Client: Which surface of the target does the binder cover?

Consultant: The target is an ester cyclase from Pseudomonadota, possibly one domain of it. A helical minibinder covers a largely hydrophobic patch of helices and loops with polar edges. Every structure and outcome here is computed, not measured.

Client: The target sequence is: MSPVKKTMISALLLFASVQPLYAQTPAEIMQTFYQVADSRPLDQNKLAGFFADSFTDHDPQPGHADSNGEMMAAFYDLLLAASEDAVHEITFIEPVGGNKALVRWKWKGTHTGDLFGVPASGNRFDIAGMELWEFNDAGKITGLWHVEDVAKLFAQIGQQ

The starting binder, our initial working design, is: SLEEQLKEVVKRMRKVMEEIGELEENMDPDDPTPEERREKAKLKVIFSFLLQYKQYILDQMRQ

Computed backbone of the complex, before any changes:
């Protein structure tokens, strides 16, 4: 039997042993996160499962000081309810410092359903957002810094 | 009008607060059901969004 066959087996075993030592990167996790978040119907348990119990929203919206994976999942579910065709069009996802991912997206669609108590306008919307997601060693989300062009959203859905 | 929009937003915010209060009154804070947790989470998210929209309307009225 030639040495080439033995080398191929050894190389295959080496590749297999390396994979368990390298978990998904923050950037890879965020690609999966937005595939789940834009799915219809949303798997809320799967989306909430991305978050650690220690999750902190560092840019909390007025009136909601507590945030956790269930609240985040509810938020994304309400985004889907507001539009039959809205998506987060990813502009980029970039690793930052080993434990973070910087995400820029355009949230775009047609306002065909109730948007957090605001009745459907039928208007199109297209707004940018920028997010910095923080992860622990288990690959769970522990923090979020974020801005979204919410004033532009309100202007777009209020046009008539 | 902006005034009519403001009245409607405030009315919806008041209704959401009443729903949160009713939900909390009827749930065991030490052992909420999954449905109660999800409903509370939805209502809190809705309230937060309406608060932002109210502020936007107020800012437009200041123009």
């Amino acid at each position: 039997m030639s040495p080439v066959k033995k080398t191929m087996i050894s190389a295959l075993l080496l590749f297999a042993s390396v994979q368990p030592l390298y978990a998904q990167t923050p950037a890879e996790i965020m690609q999966t996160f937005y595939q789940v978040a834009d799915s219809r119907p949303l798997d809320q348990n799967k989306l909430a499962g991305f978050f650690a119990d220690s999750f902190t929203d560092h840019d909390p919206q007025p009136g909601h000081a507590d945030s956790n994976g269930e609240m985040m999942a509810a938020f994304y579910d309400l985004l889907l309810a507001a539009s039959e065709d809205a998506v987060h069009e990813i502009t980029f996802i970039e690793p930052v410092g080993g434990n973070k991912a910087l995400v820029r997206w355009k949230w775009k669609g047609t306002h065909t359903g109730d948007l957090f108590g605001v009745p459907a306008s039928g208007n199109r919307f297209d707004i940018a957002g920028m997010e910095l997601w923080e992860f622990n060693d288990a690959g769970k989300i522990t923090g979020l810094w974020h801005v979204e062009d919410v004033a532009k959203l309100f202007a777009q859905i209020g046009q008539q | 009008s902006l005034e009519e929009q403001l009245k409607e937003v405030v009315k919806r915010m008041r209704k959401v607060m009443e729903e949160i209060g009713e939900l909390e009154e009827n749930m065991d804070p030490d052992d909420p059901t999954p449905e109660e947790r999800r409903e509370k989470a939805k209502l809190k998210v809705i309230f937060s969004f309406l608060l932002q929209y109210k502020q936007y309307i107020l800012d437009q009225m200041r123009q």

Does the V45T variant hold onto the target as well as before?

Consultant: Yes, about as well, by prediction. V45, on the binder's second helix, lies against target F75, L78 and F116. Threonine is similar in size but more polar, and keeps L78 and F116 while losing F75. With no clear gain, valine stays.

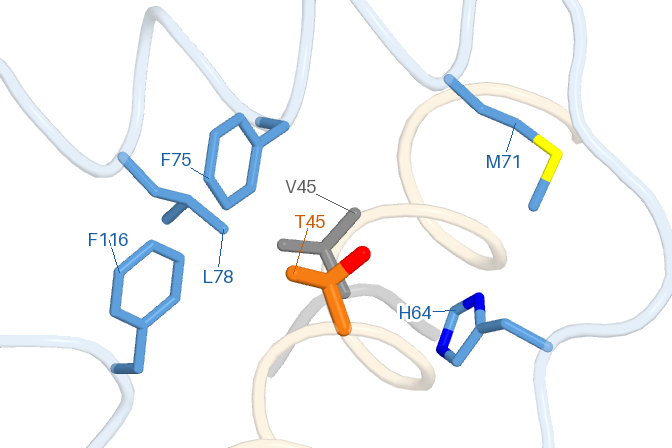
V45T beside target H64, M71, F75, L78 and F116, with the old side chain gray, the new one orange and target residues blue. Dashes in these pictures mark polar contacts in a single prediction; only those that persist from model to model count as bonds in the text.

Client: How would you classify the effect of Y56M on binding?

Consultant: As a predicted decrease. Further along that helix, methionine reaches the same target residues as tyrosine, A151 and F154, though binder F49 changes partners. A flat ring probably fits against F154 better than a flexible chain does.

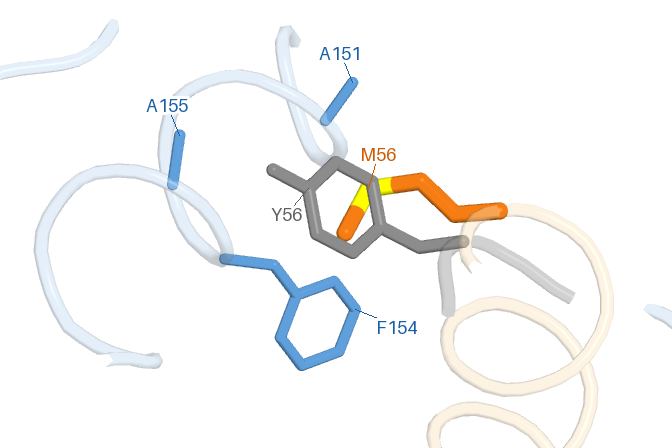
Y56M with target A151, F154 and A155.

Client: Would binding suffer with A41I?

Consultant: No, it is expected to hold steady. Alanine, on the second helix, touches target M71, and isoleucine adds E70. The extra bulk brings no evident benefit, so we keep alanine.

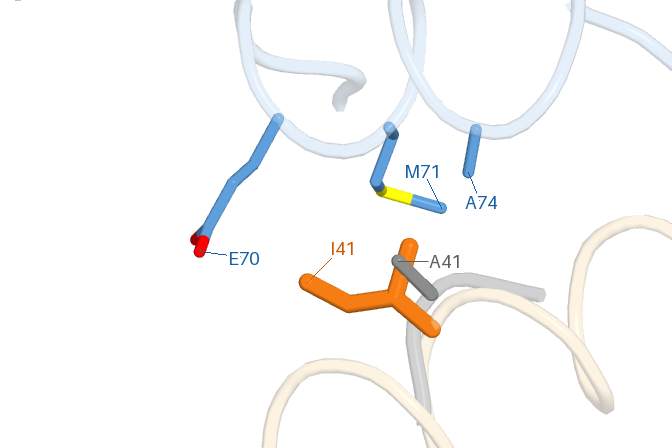
A41I with target E70, M71 and A74.

Client: Does N26E make the binder bind better?

Consultant: No, predicted binding stays about the same. Neither side chain at this first-helix position makes steady contact with the target, which may be why the charge matters little. Asparagine remains.

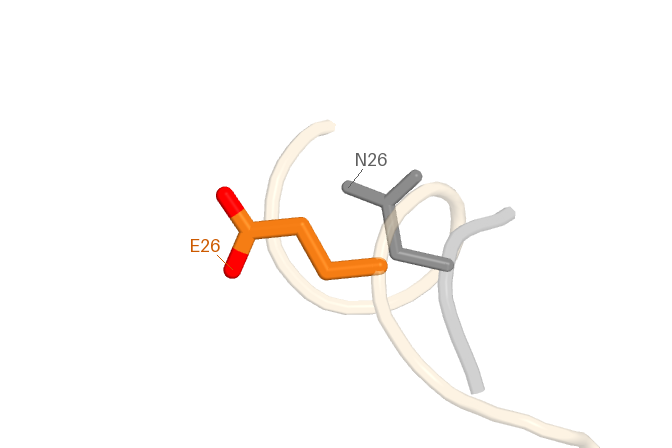
N26E, with no target residue close enough to draw.

Client: Does binding survive R37Y intact?

Consultant: Yes, essentially intact in the prediction. R37, on the second helix, forms a salt bridge with target E70. Tyrosine rests against E70 and hydrogen-bonds to target N68, while binder R38 takes over the bridge, plausibly compensating. The working design is unchanged.

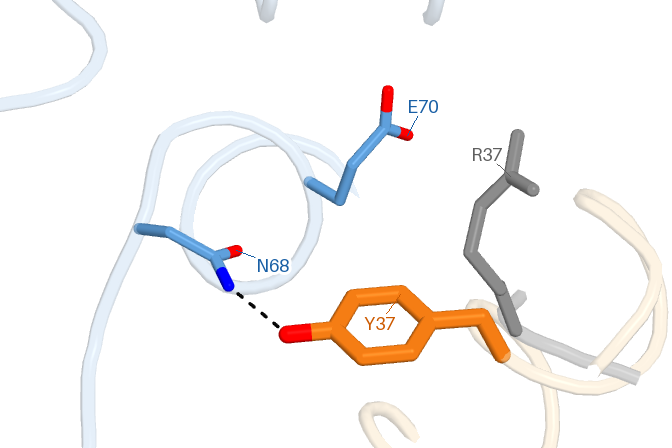
R37Y with target N68 and E70.

Client: Does Y56K give the target a stronger partner?

Consultant: No, a far weaker one is predicted. Tyrosine covers target A151 and F154, but with lysine no reliable bound arrangement emerges, so its contacts can't be described. Trading a ring for a charge probably suits this nonpolar spot poorly.

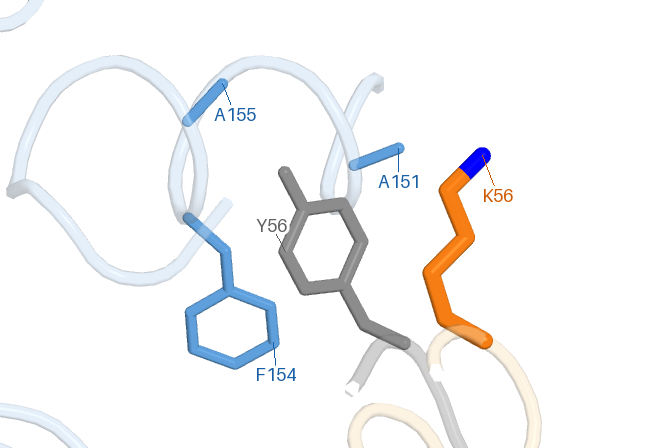
Y56K with target A151, F154 and A155.

Client: Does the F49I variant hold on as well?

Consultant: No, it is predicted to hold less well. F49, on the second helix, nestles among target L115, F116, L153 and F154. Isoleucine reaches only F75 and F116, and binder V45 and I46 lose F116. The shorter, branched chain seems unable to span the patch.

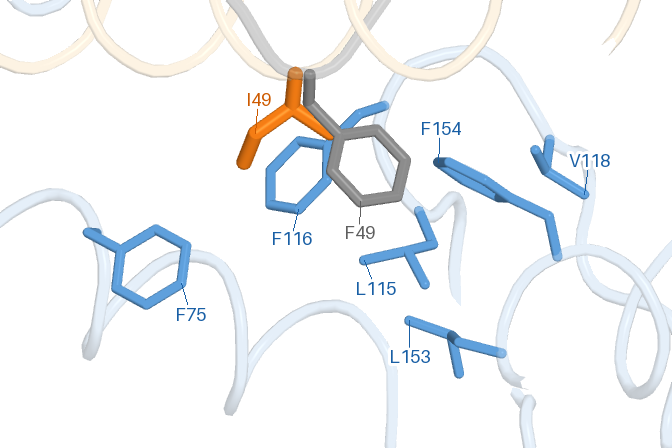
F49I with target F75, L115, F116, V118, L153 and F154.

Client: Is binding increased, decreased or unchanged by S48N?

Consultant: Increased, by prediction, so this becomes the working design. Serine, on the second helix, touches target Q61 and H64 and hydrogen-bonds to the P62 backbone. Asparagine bonds to Q61 instead, its longer amide perhaps suiting this polar loop. Binder Y56 also gains target A155, and R38 replaces R37 against target E70, so the benefit may be spread out.

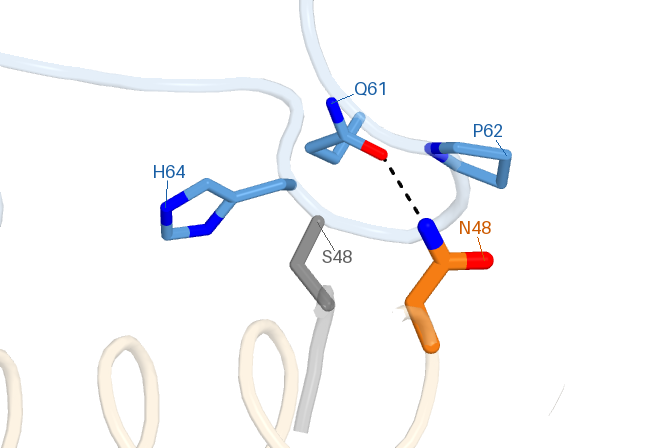
S48N with target Q61, P62 and H64.

Client: Would K42R hurt binding?

Consultant: Yes, predicted binding suffers. In the working design, K42 on the second helix leans on target L78. Arginine does too, but the binder shifts, and its F49 and Y56 lose target V118 and A155. The broader tip may disturb the seating despite keeping the charge.

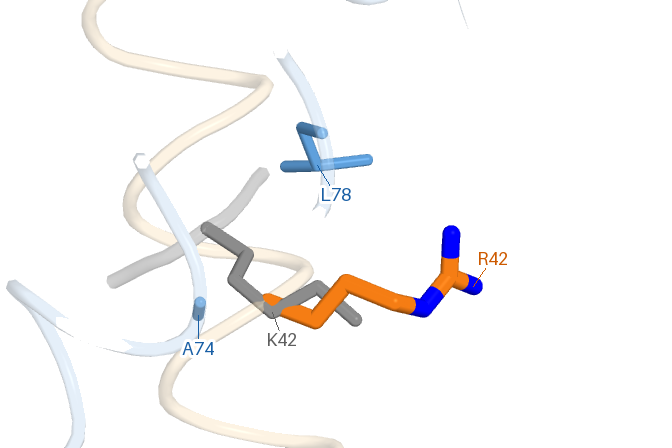
K42R with target A74 and L78.

Client: Does I57L improve binding?

Consultant: Yes, predicted binding goes up, and the working design now carries both S48N and I57L. Neither residue at this second-helix position steadily touches the target. Binder L50 gains target V118, while F49 loses target L153. Leucine generally favors helices more than isoleucine, so an indirect effect is plausible.

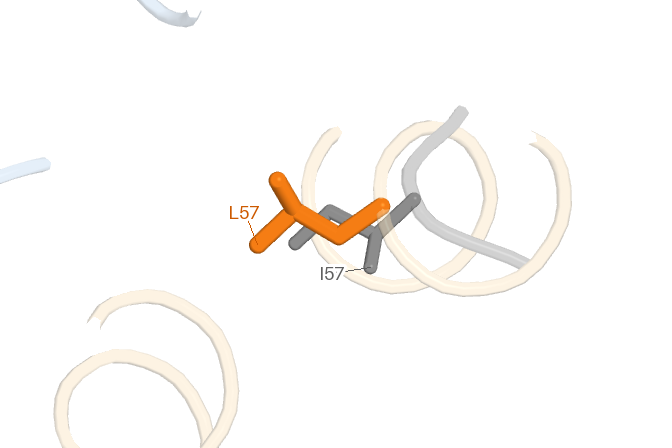
I57L, with no target residue close enough to draw.

Client: Does binding come through P34Q intact?

Consultant: No, it weakens greatly in the prediction. Neither residue makes steady target contact, yet binder R12 loses its salt bridge to target D114, and F49 and L50 lose target V118. Proline may set the start of the second helix, though the contacts don't establish that.

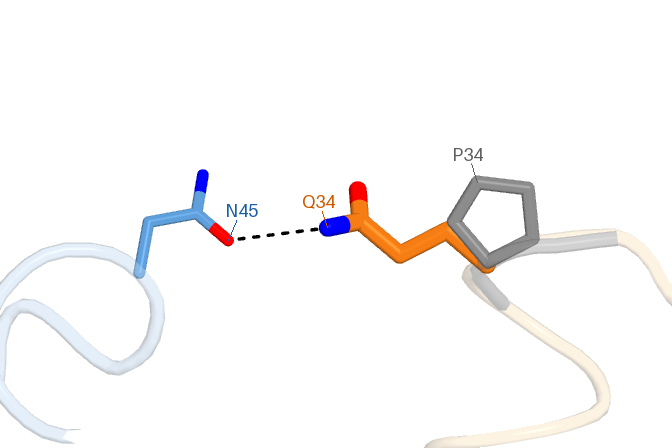
P34Q near target N45, with the old binder laid onto the new pose.

Client: In this working design, does F49I make a stronger partner?

Consultant: No, the predicted partner is far weaker. Phenylalanine now contacts target L115, F116, V118 and F154, whereas isoleucine again reaches just F75 and F116. The binder shifts, and its Q5 and R12 lose target G158 and P119. The ring appears to anchor the whole arrangement.

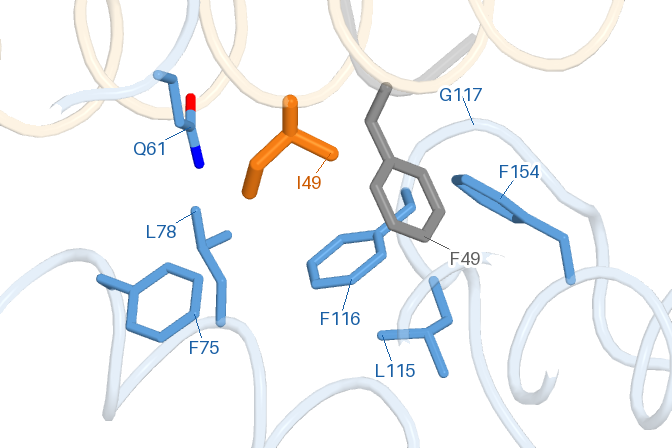
F49I with target Q61, F75, L78, L115, F116, G117 and F154.

Client: Does the K42E variant keep its hold?

Consultant: No, its predicted hold is weaker. Glutamate touches target A74 instead of L78, and binder V45 loses target F75. Nearby target D77, lysine's salt-bridge partner in the starting design, may repel it. Since arginine also falls short, lysine's shape probably matters along with its charge.

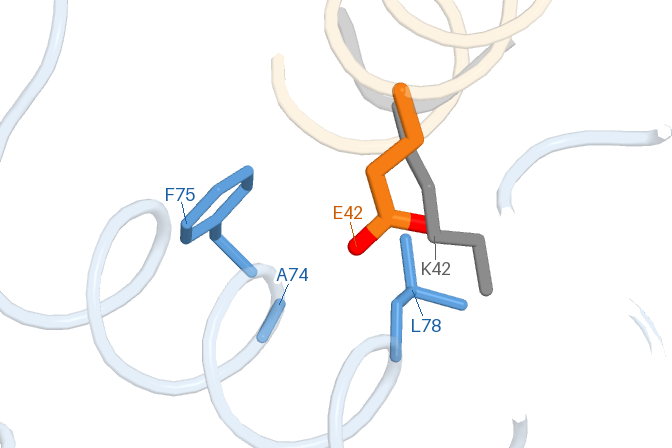
K42E with target A74, F75 and L78.

Client: How would you classify F49Y?

Consultant: As a large predicted decrease. Tyrosine hydrogen-bonds to target Q61, touches F75 and keeps F116, but gives up L115, V118 and F154 as the binder shifts. The hydroxyl's need for a polar partner may draw the ring away from its hydrophobic seat.

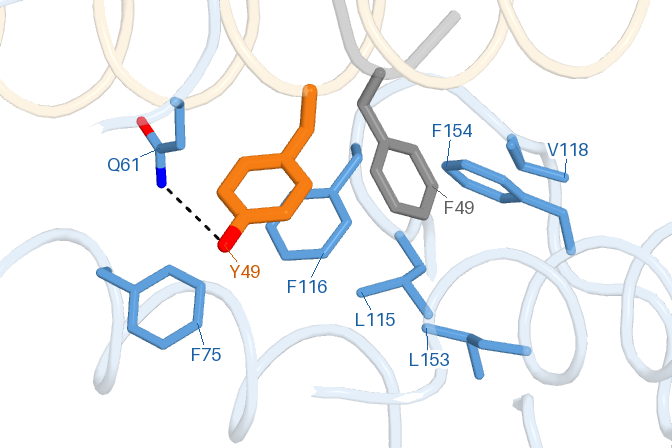
F49Y with target Q61, F75, L115, F116, V118, L153 and F154.

Client: Would binding suffer with Q5E?

Consultant: Yes, severely, by prediction. Q5, on the first helix, hydrogen-bonds to the backbone of target G158. Glutamate makes no steady contact, the binder shifts, and its R12 loses target P119. Glutamine can donate a hydrogen bond and charged glutamate cannot, which may explain the loss.

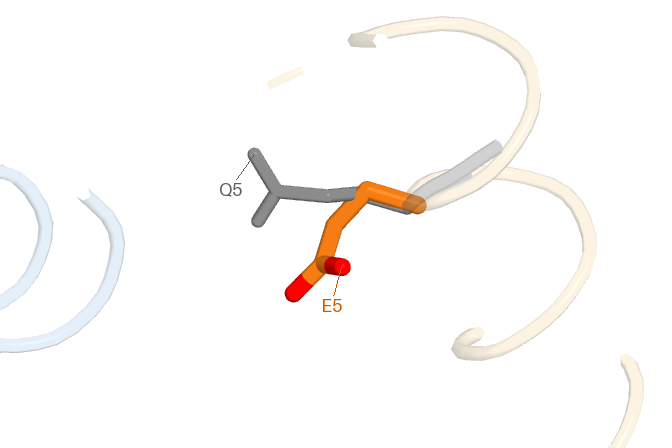
Q5E, with the old binder laid onto the new pose and no target residue close enough to draw.

Client: Does N48Y make it bind better?

Consultant: No, predicted binding is much worse. In the current working design, asparagine hydrogen-bonds to the backbone of target P62. Tyrosine rests on P62 and G63 without that bond. Serine and asparagine both bond to this loop, suggesting it prefers a compact polar partner.

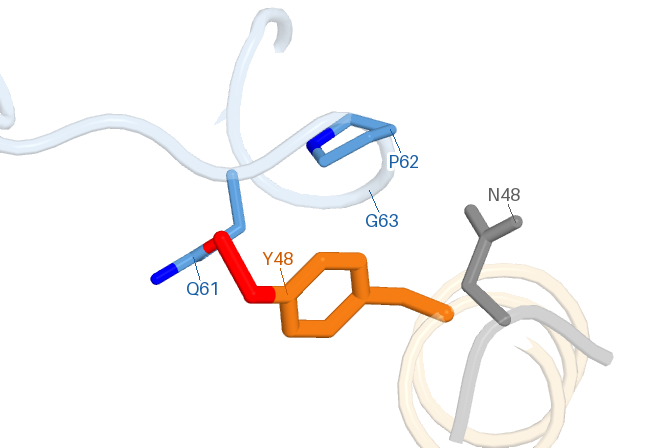
N48Y with target Q61, P62 and G63.

Client: Does binding survive A41L?

Consultant: No, it is expected to weaken sharply. Leucine adds target E70 to alanine's M71 contact, but binder Q5, V45 and L50 lose target G158, F75 and V118, respectively. Isoleucine made the same local contacts harmlessly in the starting design, so bulk alone doesn't explain this. Leucine's shape or the intervening swaps could be responsible.

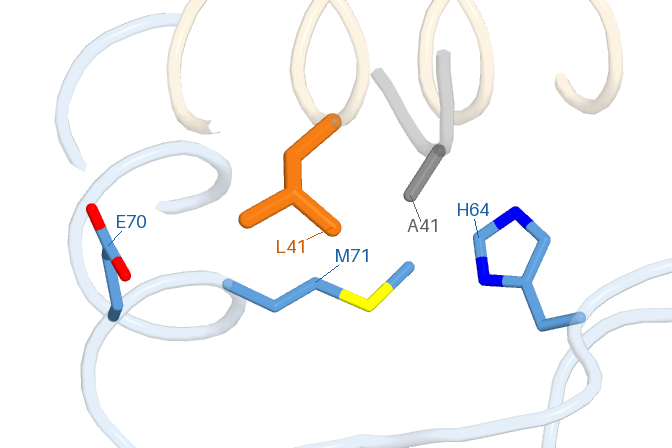
A41L with target H64, E70 and M71.

Client: Which design comes out best overall?

Consultant: The one carrying S48N and I57L, with a confidently modelled interface and far better predicted binding than the start.

Its sequence is: SLEEQLKEVVKRMRKVMEEIGELEENMDPDDPTPEERREKAKLKVIFNFLLQYKQYLLDQMRQ

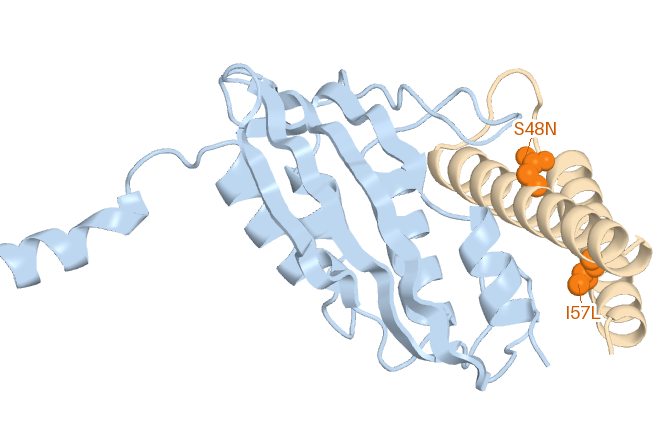
The final complex, with the target pale blue, the binder pale orange and side chains that differ from the start as orange spheres.

Client: What does this target want from a binder?

Consultant: The predictions favor a hydrophobic center, with phenylalanine at binder position 49 against target L115, F116, V118 and F154, and tyrosine at 56 over F154 and A155. Binder V45, I46, L50 and Y53 fill out that surface, though of these only position 45 is varied, and it tolerates threonine.

At the edges, they favor asparagine at binder position 48 for the target's Q61–P62 loop, glutamine at 5 for the G158 backbone, and lysine at 42 beside target L78. Binder R12 supplies a salt bridge to target D114. Away from direct contact, the binder does better with P34 and L57.

They argue against isoleucine or tyrosine at binder position 49, methionine or lysine at 56, tyrosine at 48, arginine or glutamate at 42, glutamate at 5, glutamine at 34 and leucine at 41. An added contact or hydrogen bond is no guarantee of better predicted binding, particularly when others are lost.